# Editing a minibinder against the ISDvu5 transposase

The target is the ISDvu5 transposase from Chthoniobacter flavus.

Target sequence: MDAKELFTLALQLTPEWKVSDCQLDQEAHRLTLKLDFVAGSKFCAPGAEHQLLCPVHDTVEKSWRHLNFFQYQTELVARVPRVKTPEGKVVQVEVPWARPGSGFTLMFEAWAMLLCTQMPVLEVGALLGEEDTRLWRLVAHYVEAGAGAAQLDPSAPAADR

Starting binder sequence: NEEFKLIKSMYENSASQLKEIIKKVKKSKNSKFSKKTVEDLLKIFKKILKIFKEYIEEEEEKQ

Modelled complex:
């Protein structure tokens, strides 16, 4: 098992996704994991009443903040597919590692929530280098929804997130 | 080789962080989160640690 396979497993990706590159910048203390989908994969349009699998129309590049690994800040970068709906709209698919519209991975959110069980949100913000307002919004989202690990598990059904 | 050293260091750091959280959970009262919610969050990180541990063991066996 090489490092790309290790990170693919560690991110708990669904089978259509893989880590395609690992870039370590030792001077900047930054790890970048590049994600790509398996060639020929099909995706559901978000919010579709039918679970119709559509071929990839094009891609857009997106990034998310992930868990810190040791001293390294970690970022995920992916070519996110857009698909054409039967109505002719081109829409971005949902990725298994993040909530729609979030700049954080589900695992980063889970880590932040776990820290919030141990210390004030302001202190968590200082530790993670994040604004306390963003963290309070995150906590409110999961506390209001009655969040469990299933909502933060990338392999869980999207309806439960 | 430096890639393996980084990955091993990441495992060691994550294990240290998990142990610290478990100690704090045993000492603290979590009025915001249920005991089940905290346990479920910990399972996510335990699975990550297991995956890294297995990788490290496999790479060391190749020595």
């Amino acid at each position: 098992m090489d490092a790309k396979e290790l990170f693919t497993l560690a991110l708990q990706l669904t089978p259509e996704w893989k880590v395609s590159d690992c870039q370590l910048d030792q001077e900047a203390h930054r790890l970048t994991l590049k994600l790509d989908f398996v060639a020929g994969s099909k995706f559901c349009a978000p919010g579709a009443e039918h679970q119709l699998l559509c071929p990839v129309h094009d891609t857009v590049e997106k990034s998310w903040r992930h868990l810190n690994f040791f001293q390294y800040q970690t970022e995920l970068v992916a070519r996110v597919p857009r698909v054409k709906t039967p109505e002719g709209k081109v829409v971005q698919v949902e990725v298994p590692w993040a909530r729609p519209g979030s700049g954080f991975t589900l695992m980063f959110e889970a880590w932040a929530m776990l820290l919030c069980t141990q210390m004030p949100v302001l202190e968590v913000g200082a530790l993670l280098g994040e604004e306390d307002t963003r963290l309070w919004r995150l906590v409110a989202h999961y506390v209001e929804a009655g969040a469990g690990a299933a909502q933060l598990d990338p392999s869980a059904p999207a309806a439960d997130r | 080789n430096e890639e393996f050293k980084l990955i091993k260091s990441m495992y060691e750091n994550s294990a240290s962080q998990l142990k610290e959280i478990i100690k704090k959970v045993k000492k603290s009262k979590n009025s915001k989160f249920s005991k089940k919610t905290v346990e479920d969050l910990l399972k996510i990180f335990k699975k990550i640690l297991k995956i890294f541990k297995e990788y490290i063991e496999e790479e060391e066996e190749k020595q």

All structures here are modelled, and every effect on binding is computed from them rather than measured.

## L6P+D40S+F45W+Y55R

Predicted binding deteriorates after L6P+D40S+F45W+Y55R. Neither this mutant nor the starting design settles into a reliable position on the target, so contacts cannot explain the result. Proline may disturb the binder's first helix, but its effect cannot be separated from those of the edits in the second helix. The starting design remains the running best.

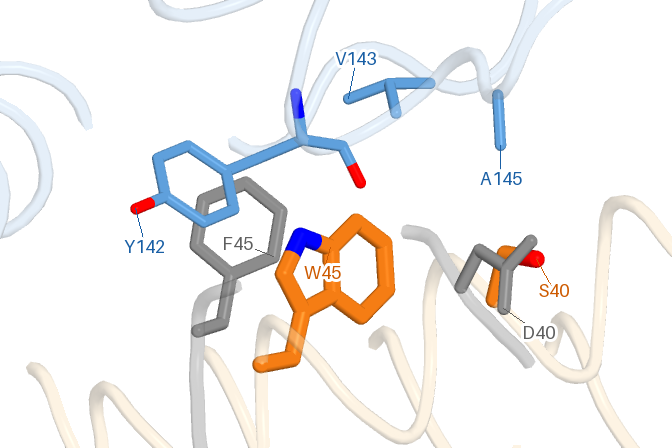
F45W and D40S near target Tyr142, Val143 and Ala145, with the old binder laid onto the new pose, old side chains in gray, new ones in orange and target residues in blue. Only one of the repeated predictions is pictured each time, with dashes for its possible hydrogen bonds; a bond that most other predictions lack is treated as absent in the text.

## Q17I+L41D+I48A+E58R

Q17I+L41D+I48A+E58R leaves the design a weaker predicted binder and is dropped. The mutant again lacks a dependable placement. L41D puts a charge in place of a hydrophobic side chain and I48A shortens another, which could erode the nonpolar face of the binder's second helix.

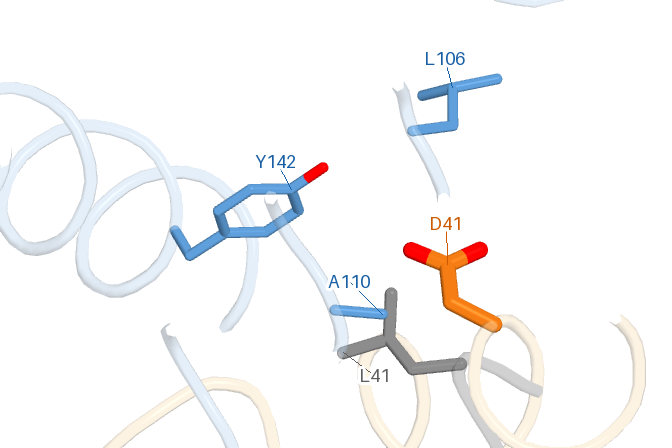
L41D near target Leu106, Ala110 and Tyr142, with the old binder laid onto the new pose.

## E2K+I21Q+Y55L

The E2K+I21Q+Y55L mutant's modelled grip on the target is looser than that of the starting design, which stays the running best. The edits reverse a charge, make a nonpolar position polar and remove an aromatic ring. With no well-defined complex before or after, the cause remains open.

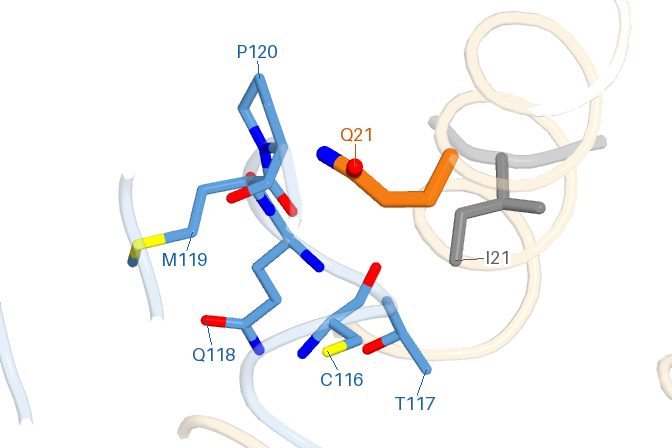
I21Q near target Cys116, Thr117, Gln118, Met119 and Pro120, with the old binder superposed on the new pose.

## E2Y+N13M+F45K

Weaker binding is computed for E2Y+N13M+F45K, and the edits are discarded. The binder's first helix gains hydrophobic side chains while its second trades an aromatic ring for a charge. The placement is still too uncertain to tie the decline to any contact.

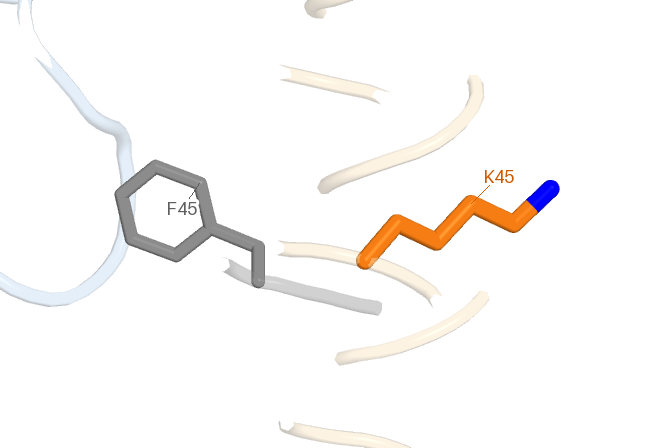
F45K, with the old binder laid onto the new pose and no target residue near enough to draw.

## S9K+V25L+K32G+F45Y

Predicted binding remains comparable after S9K+V25L+K32G+F45Y. V25L and F45Y largely preserve side-chain character, while S9K and K32G move a positive charge from the binder's loop to its first helix. No clear binding mode emerges, and the starting design is retained.

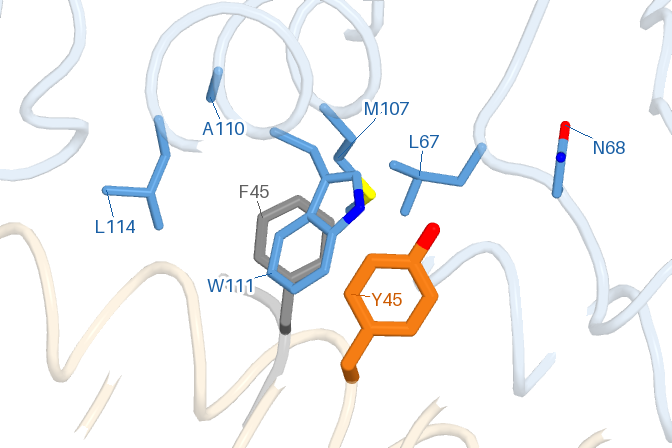
F45Y with target Leu67, Asn68, Met107, Ala110, Trp111 and Leu114.

## L6A+K32L+F33V

L6A+K32L+F33V makes the design a far stronger predicted binder and becomes the running best. The binder now takes up a defined position. Its Ala6 rests against target Gln26, while in its loop Leu32 meets target Met113 and Thr117, and Val33 meets target Met113 and Leu114.

Aliphatic loop residues plausibly suit this largely nonpolar stretch of target helix, and the small alanine may let the first helix approach more closely. Because the edits arrive together, none can be credited alone.

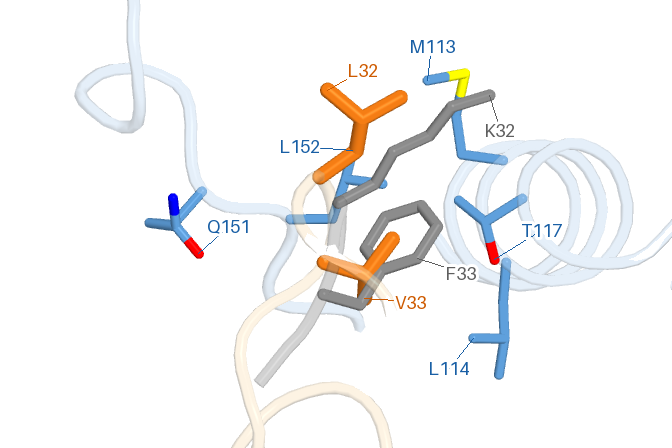
F33V and K32L near target Met113, Leu114, Thr117, Gln151 and Leu152, with the old binder laid onto the new pose.

## S28V

The S28V mutant's predicted grip is far tighter than before, and the edit is carried forward. In the binder's loop, Ser28 only grazes target Gln118, whereas Val28 sits against both Gln118 and Leu114. Exchanging a hydroxyl for a branched nonpolar group probably covers that target leucine better.

Elsewhere, binder Asp40 gains a hydrogen bond to target Ser155, and binder Glu58 gains one to the backbone of target Met1. The binder's Lys29 backbone loses its hydrogen bond to target Gln118, and its Leu32 and Phe45 part from target Met113 and Leu67, respectively.

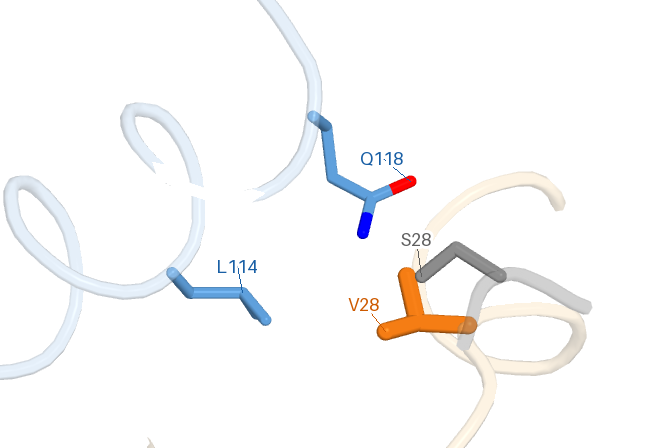
S28V with target Leu114 and Gln118.

## K24F

Essentially unaltered binding is computed for K24F, so it is not kept. Lys24, in the binder's first helix, has no persistent partner, while Phe24 lies against target Trp111, Leu115 and Gln118. Other contacts shift both ways: binder Thr37 reaches target Ala110, for example, but binder Glu58 loses its hydrogen bond to target Met1. Added hydrophobic contact does not necessarily improve the prediction.

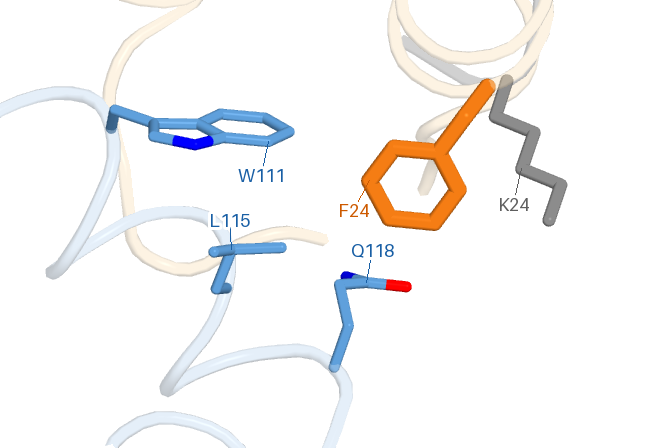
K24F with target Trp111, Leu115 and Gln118.

## A6F+A15I+I51H

Modelled binding deteriorates sharply after A6F+A15I+I51H, and the mutant is dropped. In the running best, binder Ile51 nestles against target Leu6, Leu9 and Ala10, binder Ala6 meets target Gln26, and binder Ala15 skims target Phe70. The mutant has no reliable placement. A polar histidine may suit the aliphatic patch poorly, and enlarging either alanine may crowd the interface.

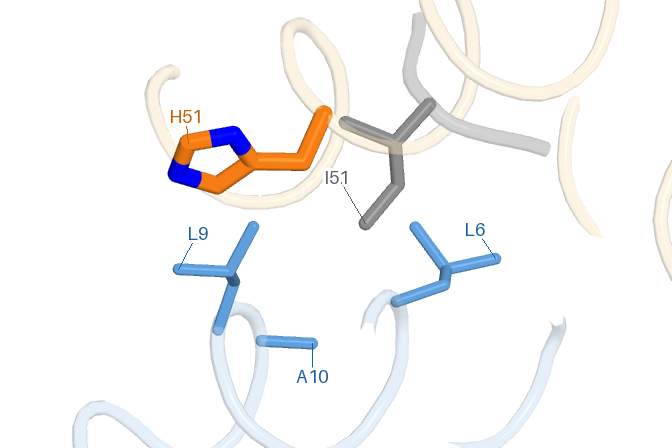
I51H with target Leu6, Leu9 and Ala10.

## A15K

A15K leaves the design a far weaker predicted binder and is rejected. Alanine and lysine at this first-helix position both make only glancing contact with target Phe70, so the contacts do not explain the loss. A long, charged side chain may be unwelcome near the aromatic ring, or may disturb the binder's own packing.

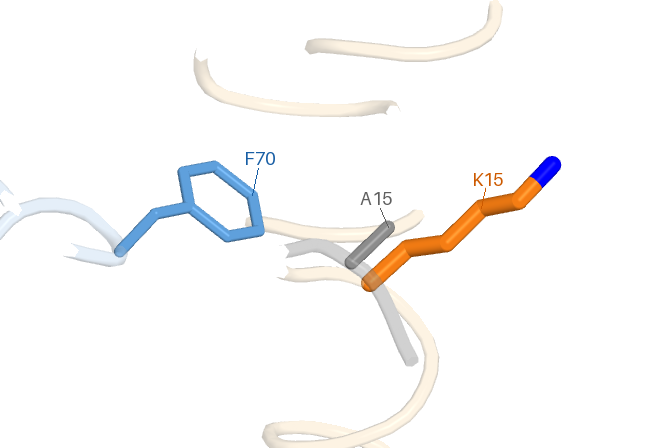
A15K with target Phe70.

## Y11F+S14G+D40L+I44Y

The Y11F+S14G+D40L+I44Y mutant's computed grip is tighter than before, making it the running best. Binder Asp40 hydrogen-bonds to target Ser155 but lies near the like charge of target Asp153. Leu40 instead packs against target Leu152 and Asp153, presumably relieving repulsion. Binder Ile44 touches target Met107 and Pro154, whereas Tyr44 keeps Met107, reaches Leu67 and hydrogen-bonds to His66.

In the binder's first helix, Phe11 preserves the tyrosine's contact with target Phe70, while Gly14 gives up the serine's packing there and its hydrogen bond to target Gln71. Elsewhere, binder Lys47 and Ile48 gain target Leu9 and Ala10, respectively, although hydrogen bonds from binder Thr37 and Glu58 are lost. Each edit's share of the gain is unresolved.

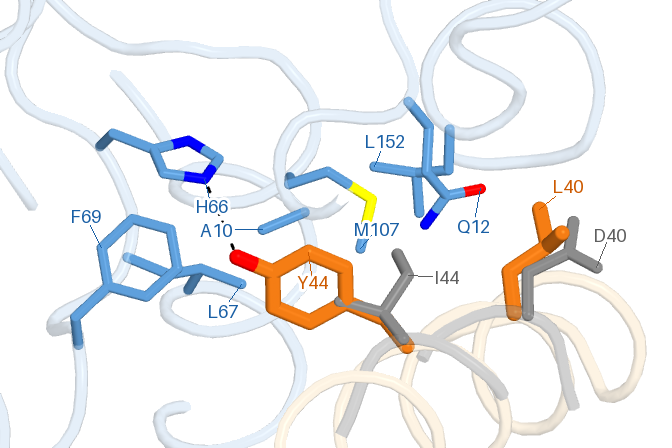
I44Y and D40L with target residues including His66, Leu67, Met107 and Leu152.

## E59Q

Binding is computed to be about the same with E59Q. Near the end of the binder's second helix, Glu59 hardly reaches target Met1. In the mutant, both Gln59 and its neighbour Glu58 hydrogen-bond to that residue's backbone. Such bonds at a chain terminus may be worth little because water competes for them. The running best is unchanged.

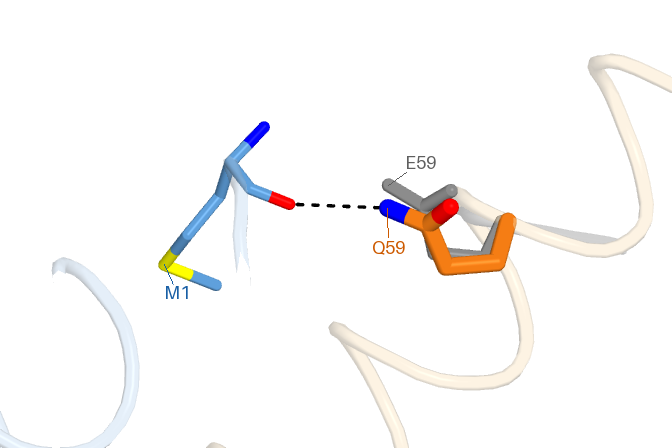
E59Q with target Met1.

## E3F+T37D+L40I+F52N

Predicted binding falls steeply after E3F+T37D+L40I+F52N, and the edits are discarded. The defined pose disappears. In the running best, binder Phe52 sits among target Leu6, Phe7, Phe69 and Phe70, a hydrophobic cluster that a small, polar asparagine would probably fill poorly.

Binder Thr37 and Leu40 both contact target Leu152, so T37D could also bring a negative charge near target Asp153. E3F alters the residue that rests on target Ala3. Any of these changes may contribute.

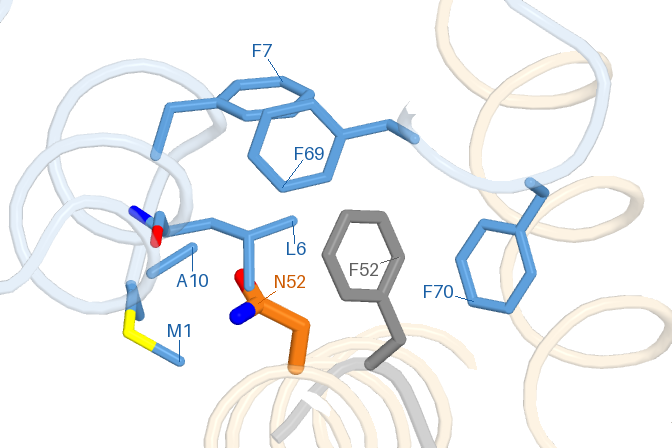
F52N near target residues including Leu6, Phe7, Phe69 and Phe70, with the mutant laid onto the earlier design's pose.

## L41Y+Y44S+F52Y+E58Q

L41Y+Y44S+F52Y+E58Q yields a far weaker predicted binder, with no trustworthy pose, and is dropped. In the running best, binder Leu41 fits against target Ala110, Trp111 and Leu114, where tyrosine may be too bulky. Y44S removes the side chain that reaches target His66 and Leu67, and F52Y adds a hydroxyl to the ring facing the target's hydrophobic cluster. Binder Glu58 has only marginal contact with target Met1 to lose. The individual costs cannot be separated.

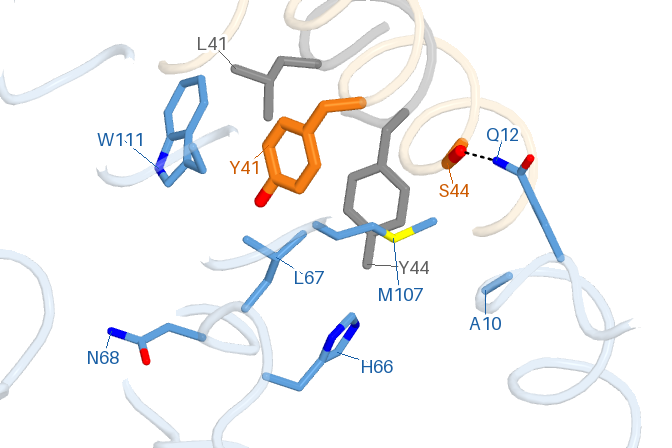
L41Y and Y44S with target residues including His66, Leu67, Met107 and Trp111.

## N13E+L18N+Y44N+K47H

The N13E+L18N+Y44N+K47H mutant's expected grip is hardly tighter or looser than before, and the running best stands. Binder Asn44 retains target Met107 but loses the tyrosine's contacts with His66 and Leu67. Binder Glu13 gains a hydrogen bond to target Gln71, binder Asn18 still meets target Phe70, and binder His47 preserves the hydrogen bond to the backbone of target Leu9. Tyrosine at binder position 44 thus appears replaceable, at least alongside edits that may compensate.

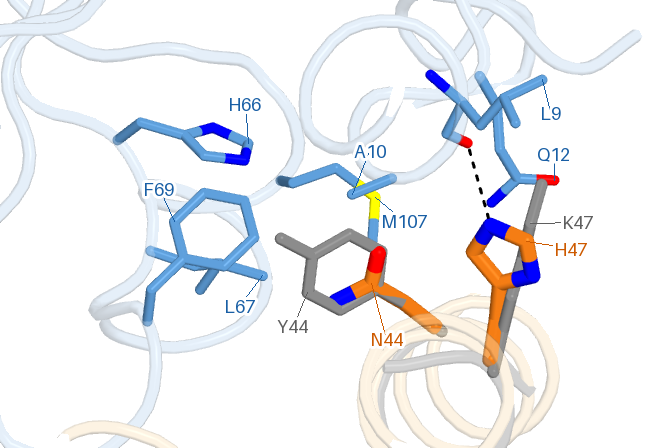
Y44N and K47H with target residues including Leu9, Gln12, His66, Leu67 and Met107.

## E3A+S9D+L49H

Little change in binding is computed for E3A+S9D+L49H, which is not adopted. Shortening binder Glu3 reduces its contact with target Ala3, and binder Asp9 only brushes target Gln26, Gln71 and Tyr72. Binder His49 loses the leucine's faint contact with target Phe70. These positions seem peripheral, which may explain the tolerance, although binder Ile51 also loses its packing against target Leu6 and Ala10.

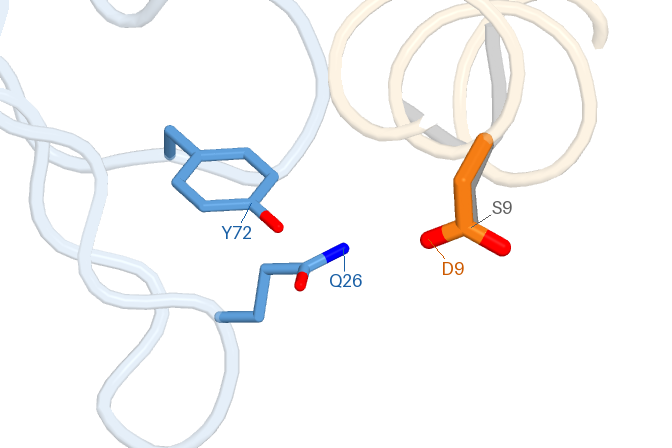
S9D with target Gln26 and Tyr72.

## I51V

Modelled binding remains comparable after I51V. Binder Val51 keeps the isoleucine's contacts with target Leu6 and Ala10 but no longer reaches Leu9. Binder Lys47 also stops packing against that leucine, while binder Thr37 gains target Ala110. A slightly smaller aliphatic side chain appears sufficient here, but the running best keeps isoleucine.

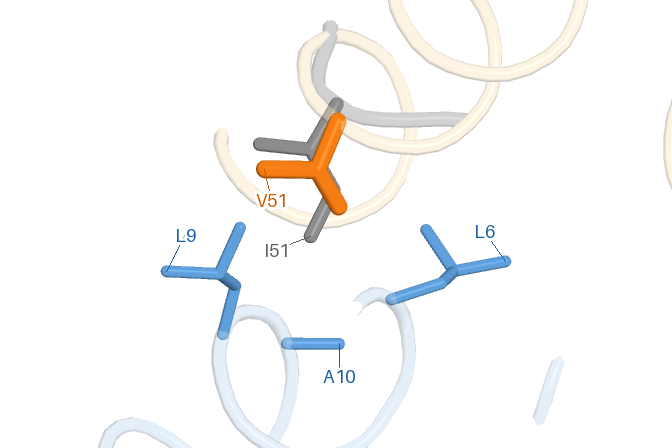
I51V with target Leu6, Leu9 and Ala10.

## A6P+V25I+K36Y+F52Y

A6P+V25I+K36Y+F52Y leaves the design a much weaker predicted binder and is rejected. Binder Tyr52 holds on to target Phe70 but loses Leu6, Phe7 and Phe69, consistent with a hydroxyl being hard to bury there. Binder Ile25 keeps target Trp111 but loses Leu114, and binder Pro6 scarcely reaches target Gln26 and may distort its own helix. New packing of binder Tyr36 against target Asp153 and Pro154 does not offset the combined cost.

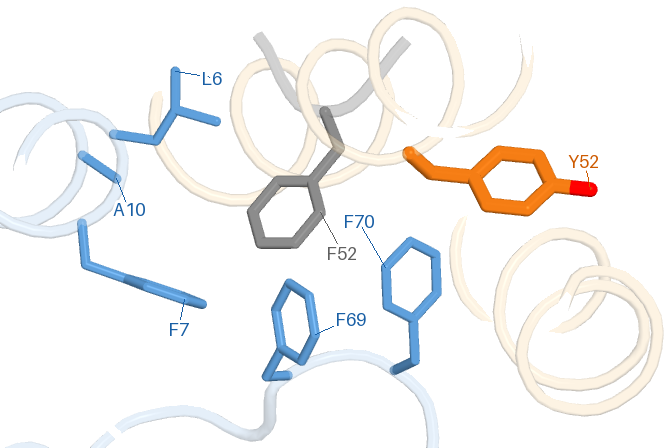
F52Y with target Leu6, Phe7, Ala10, Phe69 and Phe70.

## The design carrying L6A+Y11F+S14G+S28V+K32L+F33V+D40L+I44Y

The overall best design combines L6A+K32L+F33V, S28V and Y11F+S14G+D40L+I44Y. It is predicted to bind far better than the start, through a confidently modelled interface.

Final binder sequence: NEEFKAIKSMFENGASQLKEIIKKVKKVKNSLVSKKTVELLLKYFKKILKIFKEYIEEEEEKQ

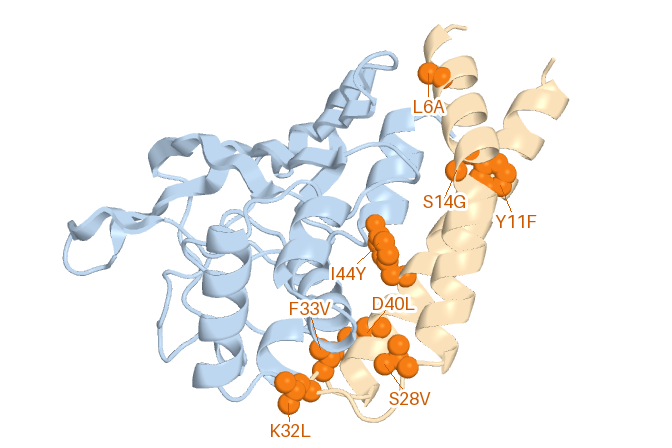
The whole final complex, with the target in pale blue, the binder in pale orange and side chains that differ from the start as orange spheres.

## What the predictions favor

The predictions favor a mostly hydrophobic face spanning both binder helices and the loop. At one end, binder Ile48, Ile51, Phe52 and Tyr55 cover the patch around target Leu6, Ala10, Phe69 and Phe70, and binder Met10, Phe11 and Leu18 also meet Phe70. Position 51 accepts isoleucine or valine. Phenylalanine is the safest choice at 52, since every mutant replacing it fares far worse, though always with other edits present.

At the other end, binder Ile21, Val25, Val28, Val33, Leu41 and Phe45 cover the target helix bearing Trp111 and Leu114. Compact aliphatic residues appear to suit the loop, and valine at 28 is the only gain traced to a single edit. The favored combination also has an uncharged leucine at binder position 40, beside target Asp153, and tyrosine at 44, although asparagine is tolerated there in one mutant.

The predictions argue most directly against lysine at binder position 15, where alanine is best retained. Combined edits also caution against proline or a bulky residue at 6, aspartate or tyrosine at 41, and polar side chains at 51 and 52. An extra aromatic ring at 24 or added hydrogen bonds to the target's N-terminus bring no predicted benefit.